Edits to a minibinder against HypA

The target was the hydrogenase maturation factor HypA from Actinomycetes.

Target sequence: MHEVALSQQLARVVARGAAGREVLSVQVEVGHLRQVVPEALRFAWSAVRKNTLQGPAELHITEIPAVIVCQECHAQTQLGEYLDFRCGQCSSREVETISGEEFRVVSIDVTPERNH

Starting binder sequence: QNLEWRAEMYREFKRLGMSAEDFEIFARYMERLFEESPEAGERLFEVFRETVAGGGEIAREALEDFIKERLQ

Predicted starting complex, target first:
């Protein structure tokens, strides 16, 4: 996963939502399965926001854990560092992902447009 | 201990007109990051190289903001 490309994608989404207004902050959700290094994303963002947005555009990242559900025993397993796609209860590999693939802007805070 | 990233980062900081103080702050953070997670250190260094490749005021300002906001 390339953090510079991801930050450029974020900036395009945020710019559309801001519609020319100054951006104060951006709240994003990033799933564990996206394999993003948060500090690398934050550093890429520090440059990308200056090219594309107005305002401080502070980036707030919420990491979403990777959770799988077993199709055999229905247990849910939160995946750790090694991304072992196996049920923690019965070791079955018949699993489906229910979270951890997120990459989205949840909200942005912008300055209001002036009346008049 | 791989010093290649440190030497490259120093040259880029000098090219961008960054202070020696800012370099040391970022370098100490990078050393800690590499110790904790070599993969994370490599990823941040790759992004550093890509971000500063064009040089100029935006790259310098991005470094200054990152150091101020995240490392101090």
């Amino acid at each position: 996963m390339h953090e510079v490309a991801l930050s450029q994608q974020l900036a395009r989404v945020v710019a559309r939502g801001a519609a020319g207004r100054e951006v104060l902050s951006v709240q994003v959700e990033v799933g564990h399965l996206r394999q993003v290094v948060p500090e690398a994303l934050r550093f890429a963002w520090s440059a990308v926001r200056k090219n594309t947005l107005q305002g401080p555009a502070e980036l707030h990242i919420t990491e979403i854990p990777a959770v799988i559900v077993c199709q055999e025993c229905h247990a849910q397993t939160q995946l750790g560092e090694y991304l072992d796609f196996r049920c923690g209860q019965c070791s079955s590999r018949e699993v489906e992902t229910i979270s951890g693939e997120e990459f989205r802007v949840v909200s942005i805070d912008v300055t209001p447009e002036r009346n008049h | 201990q791989n010093l290649e990233w440190r030497a490259e980062m120093y040259r880029e900081f000098k090219r961008l007109g960054m202070s020696a103080e800012d370099f040391e702050i970022f370098a100490r953070y990078m050393e800690r990051l590499f110790e904790e997670s070599p993969e994370a250190g490599e990823r941040l260094f790759e992004v550093f190289r890509e971000t500063v490749a064009g040089g100029g005021e935006i790259a310098r300002e991005a470094l200054e903001d990152f150091i101020k906001e995240r490392l101090q």

No experiment stood behind the structures or binding outcomes described here; all were predictions.

1. The edit p.Val47Phe replaced a valine in binder helix 3 that touched target Val4, Phe43 and Ala44. Introducing it decreased predicted affinity, so the starting design remained the parent, the best design so far. The variant could not be placed reliably on the target; the ring was probably too large for the valine's space.

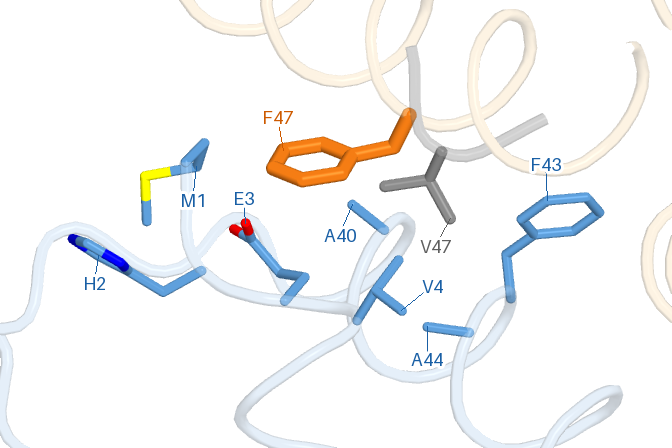
Binder edit p.Val47Phe, with the old side chain in gray, the new one in orange and target residues, including Val4, Phe43 and Ala44, in blue. Only one of the repeated predictions is pictured each time, with dashes for its possible hydrogen bonds; only those that persist from model to model count as bonds in the text.

2. The edits p.Ala40Phe/p.Glu50Val/p.Ile58Tyr/p.Arg70Val changed residues in helices 3 and 4 that touched target Val37, Val4, Lys50 and Arg42, respectively; the arginine also formed a salt bridge with target Glu39. With the parent as the baseline, they lowered predicted affinity and were dropped. No dependable complex emerged, and no single edit could be blamed.

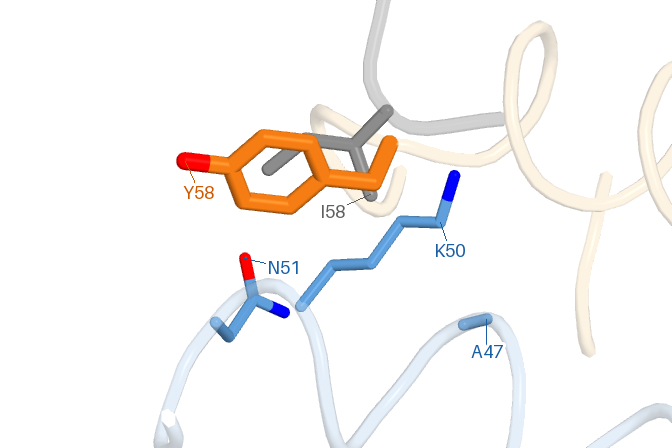
Binder edit p.Ile58Tyr beside target Ala47, Lys50 and Asn51.

3. The edit p.Val47Ile added one carbon to the side chain lying against target Val4, Phe43 and Ala44. Where it was made, predicted affinity slipped, and valine stayed. The binding geometry became uncertain, as with phenylalanine, suggesting that this site had little room to spare.

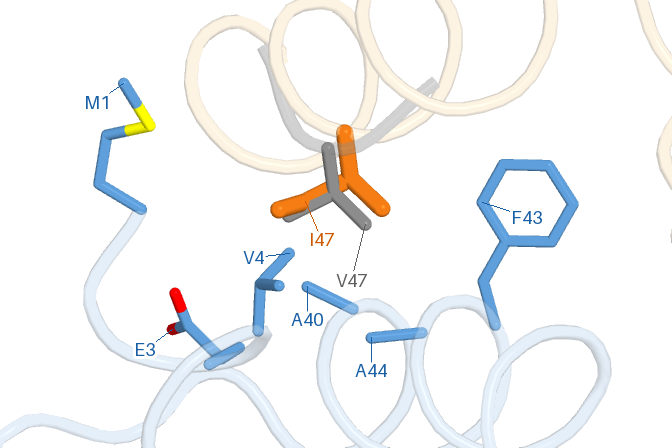
Binder edit p.Val47Ile among target Val4, Ala40, Phe43 and Ala44.

4. The edit p.Leu63Ile reshaped a helix 4 residue that touched target Phe43. The outcome was a predicted gain in binding, and this variant became the parent. Isoleucine kept that contact, while binder Phe26 reached target Phe43, binder Val47 reached target Ala40, and binder Glu61 formed a salt bridge with target Lys50. Moving the side chain's branch point may have let neighboring residues settle closer.

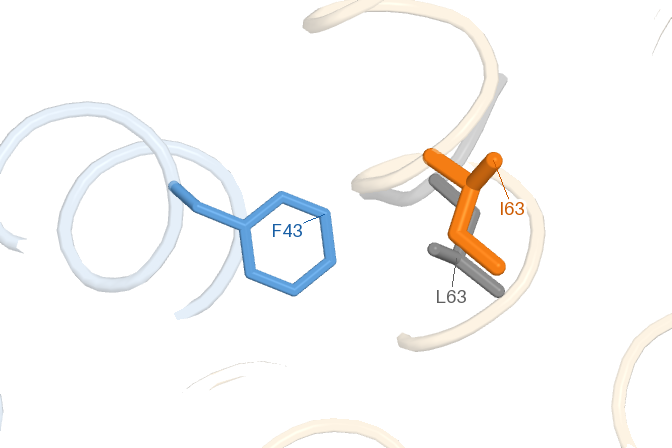
Binder edit p.Leu63Ile beside target Phe43.

5. The edits p.Phe26Tyr/p.Arg43Ala/p.Glu61Arg/p.Arg70Lys spanned helices 2 to 4, replacing residues that met target Phe43, Glu3 and Val37, Lys50, and Arg42, respectively. When they were made, predicted binding went down sharply, and the parent was retained. The new contacts could not be established. Removing the salt bridges to target Glu3 and Lys50 was a plausible cause, though neither change was isolated.

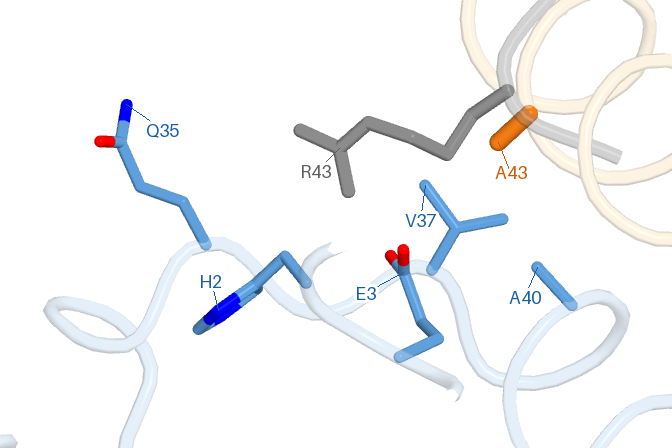
Binder edit p.Arg43Ala near target Glu3, Gln35 and Val37.

6. The edit p.Thr51Ile replaced a helix 3 threonine resting against target Phe43. In silico, affinity improved greatly over the parent, and the edit was carried forward. Isoleucine touched both Phe43 and Ala47 of the target, and binder Val47 regained contact with target Phe43. Exchanging a hydroxyl for hydrocarbon probably suited this nonpolar patch, outweighing losses such as binder Glu61's salt bridge.

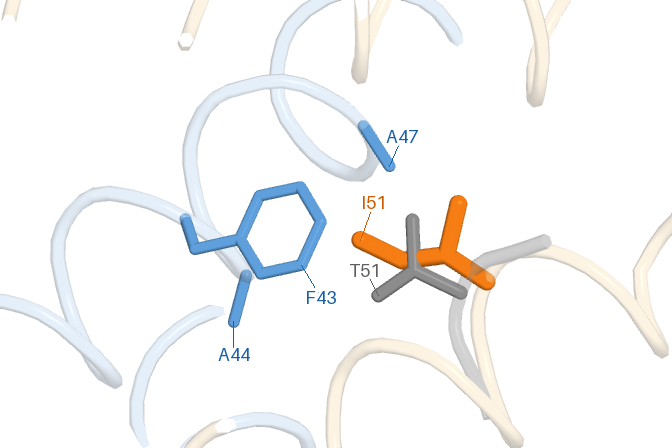
Binder edit p.Thr51Ile with target Phe43, Ala44 and Ala47.

7. The edit p.Gly54Met added a side chain at a helix 3 position without persistent target contact. Introducing it left predicted affinity essentially unchanged, and it was not kept. Methionine reached target Ala47, but perhaps gained too little to repay the cost of ordering a flexible chain.

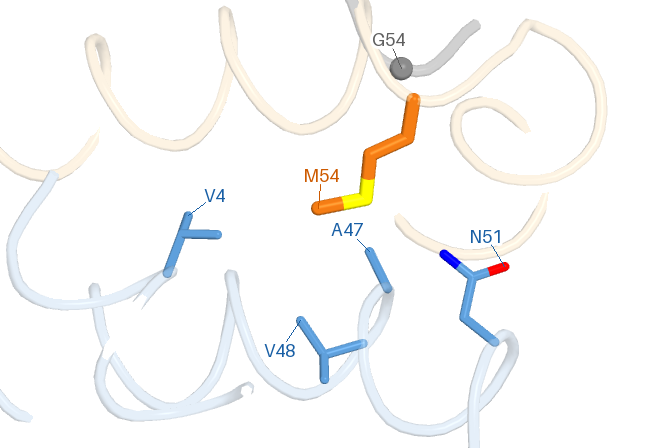
Binder edit p.Gly54Met near target Ala47, Val48 and Asn51.

8. The edit p.Tyr29Phe removed the hydroxyl from a helix 2 residue that only grazed target Glu39. Measured against the parent in the computation, it kept affinity near baseline and was set aside. Phenylalanine lay against that glutamate, but a nonpolar ring probably gained little from a charged partner.

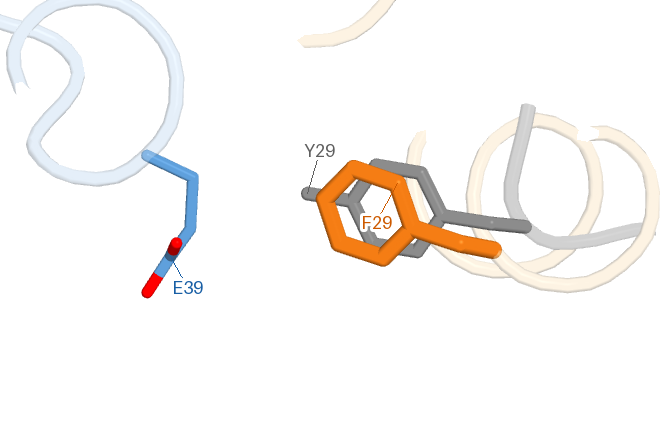
Binder edit p.Tyr29Phe beside target Glu39.

9. The edit p.Ala62His enlarged a helix 4 alanine that touched target Ser46 and Ala47 and made a backbone hydrogen bond to that serine. Where it was made, predicted affinity fell steeply, so alanine stayed. Histidine touched target Ala47 and Lys50, but the hydrogen bond disappeared, as did binder Arg70's salt bridge to target Glu39. The ring probably pushed closely fitted helices apart.

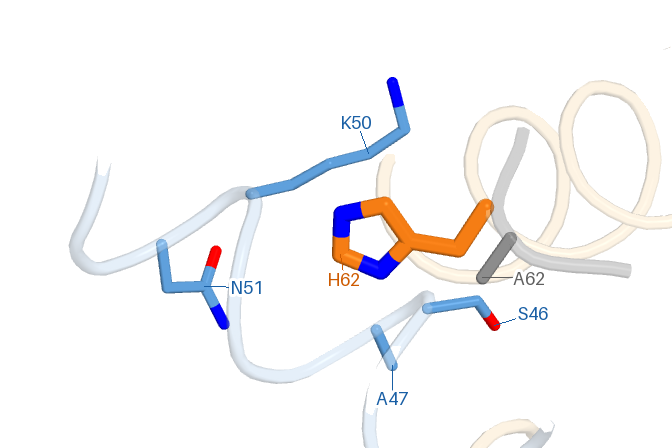
Binder edit p.Ala62His with target Ser46, Ala47 and Lys50.

10. The edit p.Leu44Phe replaced a helix 3 leucine touching target Glu39, Ala40 and Phe43. The outcome was no real change in predicted binding, and leucine was retained. Phenylalanine met the same residues, suggesting that either hydrophobic side chain could cover this surface.

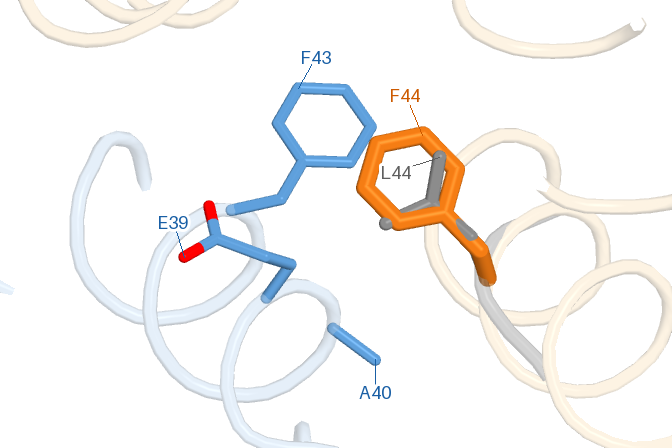
Binder edit p.Leu44Phe beside target Glu39, Ala40 and Phe43.

11. The edit p.Ile51Tyr replaced the isoleucine that touched target Phe43 and Ala47. When it was made, predicted binding went down markedly, and isoleucine stayed. Tyrosine reached target Val4, Ala47 and Val48 and hydrogen-bonded to target Asn51, but left target Phe43; binder Ala62 also lost its hydrogen bond. The position apparently suited a medium-sized nonpolar residue better than either threonine or a long aromatic one.

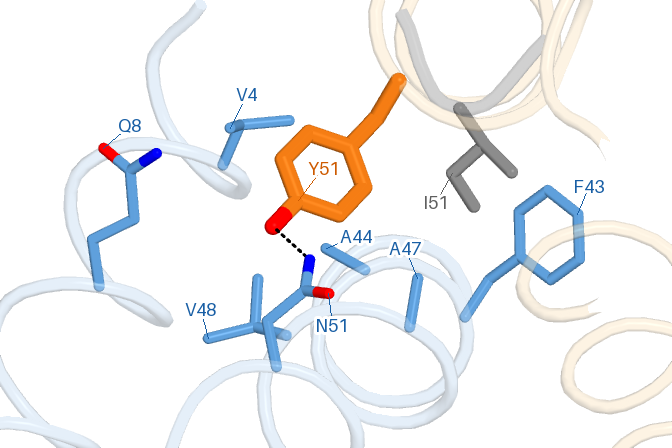
Binder edit p.Ile51Tyr among target Val4, Phe43, Ala47, Val48 and Asn51.

12. The edits p.Ala40Trp/p.Arg43Met/p.Glu69Trp/p.Arg70Trp replaced an alanine touching target Val37 and the salt-bridge partners of target Glu3, Arg49 and Glu39. In silico, affinity declined greatly relative to the parent, and the variant was discarded. No trustworthy binding arrangement was found. Added bulk and lost charge pairing could both have contributed.

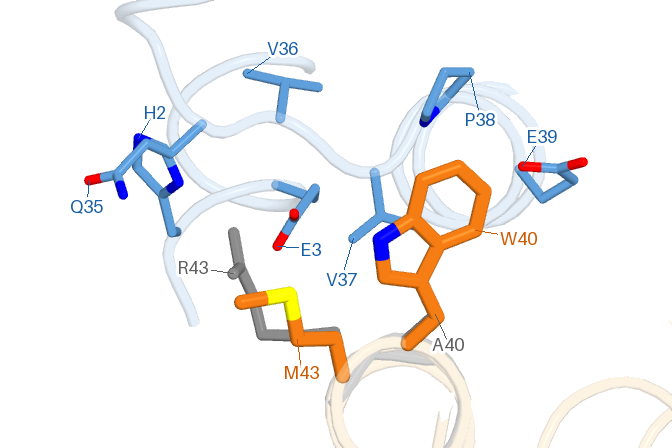
Binder edits p.Ala40Trp/p.Arg43Met near target Glu3, Gln35, Val37 and Glu39.

13. The edit p.Arg43Tyr replaced a helix 3 arginine that paired with target Glu3, hydrogen-bonded to the backbone of target Gln35 and touched target Val37. Introducing it greatly decreased predicted affinity, so arginine stayed. Tyrosine kept only the valine contact, implying that arginine's charged, hydrogen-bonding tip mattered here.

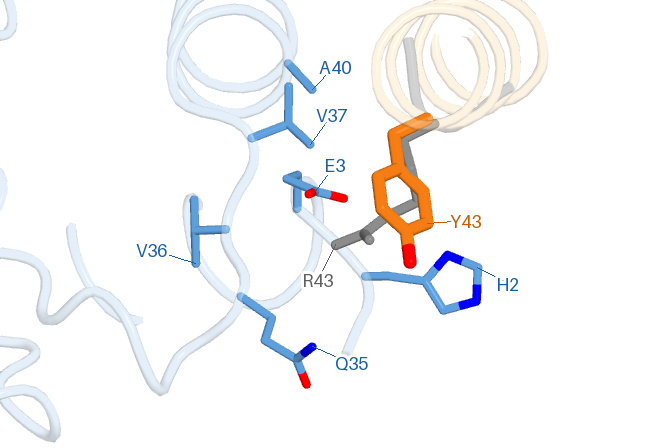
Binder edit p.Arg43Tyr with target Glu3, Gln35 and Val37.

14. The edit p.Arg70Asp reversed the charge of a helix 4 residue that paired with target Glu39 but also lay against the positive target Arg42. With the parent as the baseline, it kept predicted affinity about level and was not adopted. Aspartate merely brushed target Arg42; losing an attraction and a repulsion together may have balanced out.

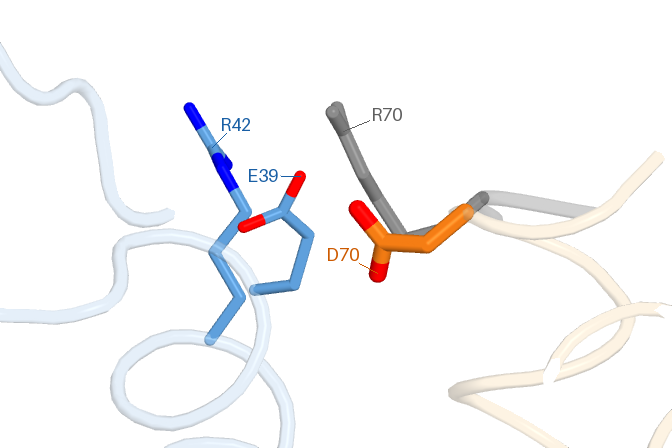
Binder edit p.Arg70Asp near target Glu39 and Arg42.

15. The edits p.Leu44Ile/p.Val47Tyr/p.Ala62Leu/p.Phe66Thr changed residues in helices 3 and 4 that together covered target Val4 and much of the target helix from Glu39 to Ala47. Where they were made, predicted affinity dropped steeply, and the parent stood. The complex could not be modelled reliably. Crowding at binder positions 47 and 62 would fit the earlier variants, but individual effects could not be separated.

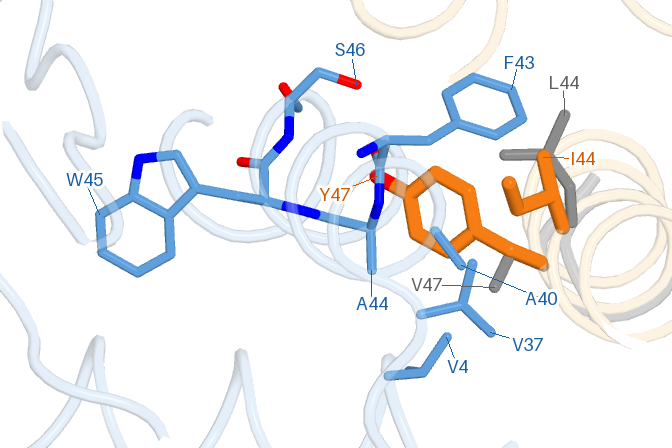
Binder edits p.Leu44Ile/p.Val47Tyr, overlaid on the parent's pose, with target Val4, Ala40, Phe43 and Ala44.

16. The edits p.Ala7Arg/p.Tyr29Phe/p.Glu36Arg/p.Glu39Tyr changed residues in helices 1 to 3 that lacked steady target contact, apart from the tyrosine grazing target Glu39. The outcome was a predicted gain in binding, and all were kept. Binder Arg36 formed a salt bridge with target Glu39, which binder Phe29 also touched, and binder Tyr39 lay against target Val37. Binder Arg7 made no lasting contact, while binder Arg43 lost its hydrogen bond to target Gln35 and binder Arg70 its salt bridge. Better charge pairing and wider nonpolar coverage may have helped, but only p.Tyr29Phe had been tried alone, with little effect.

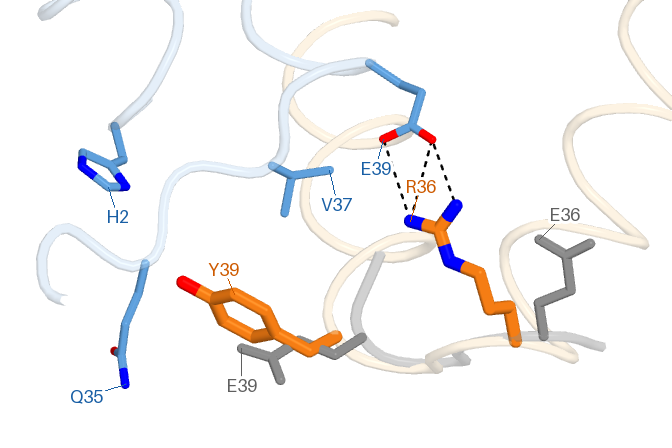
Binder edits p.Glu36Arg/p.Glu39Tyr near target Gln35, Val37 and Glu39.

The best design combined p.Ala7Arg/p.Tyr29Phe/p.Glu36Arg/p.Glu39Tyr/p.Thr51Ile/p.Leu63Ile. It had a confidently modelled interface and was predicted to bind far better than the starting design.

Final binder sequence: QNLEWRREMYREFKRLGMSAEDFEIFARFMERLFERSPYAGERLFEVFREIVAGGGEIAREAIEDFIKERLQ

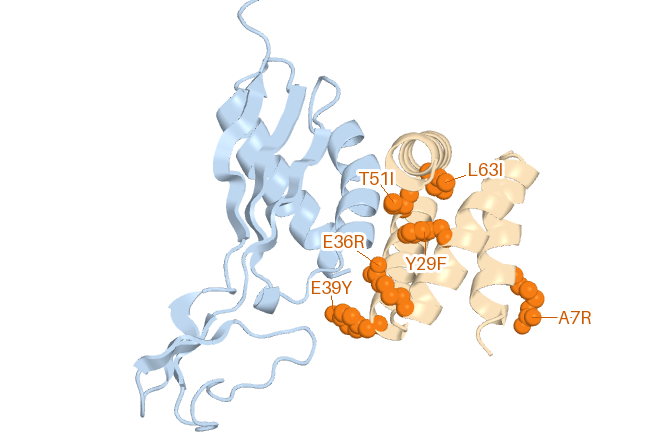
The whole final complex, with the target in pale blue, the binder in pale orange and side chains that differ from the start as orange spheres.

The predictions favored a closely fitted hydrophobic cluster around target Phe43, built from binder Phe26, Leu44, Val47, Phe48, Ile51, Ile63 and Phe66. Isoleucine was preferred at binder positions 51 and 63, while position 44 accepted leucine or phenylalanine. Compact residues did best at binder Val47 and Ala62.

Around this cluster, the favored design paired binder Arg43 with target Glu3, binder Arg36 with target Glu39, binder Asp65 with target Arg49 and Lys50, and binder Glu69 with target Arg49. Of these binder residues, only Arg43 was probed by a single edit, and its polar contacts appeared important. The predictions argued against removing that arginine, enlarging binder positions 47 or 62, or placing tyrosine at binder position 51.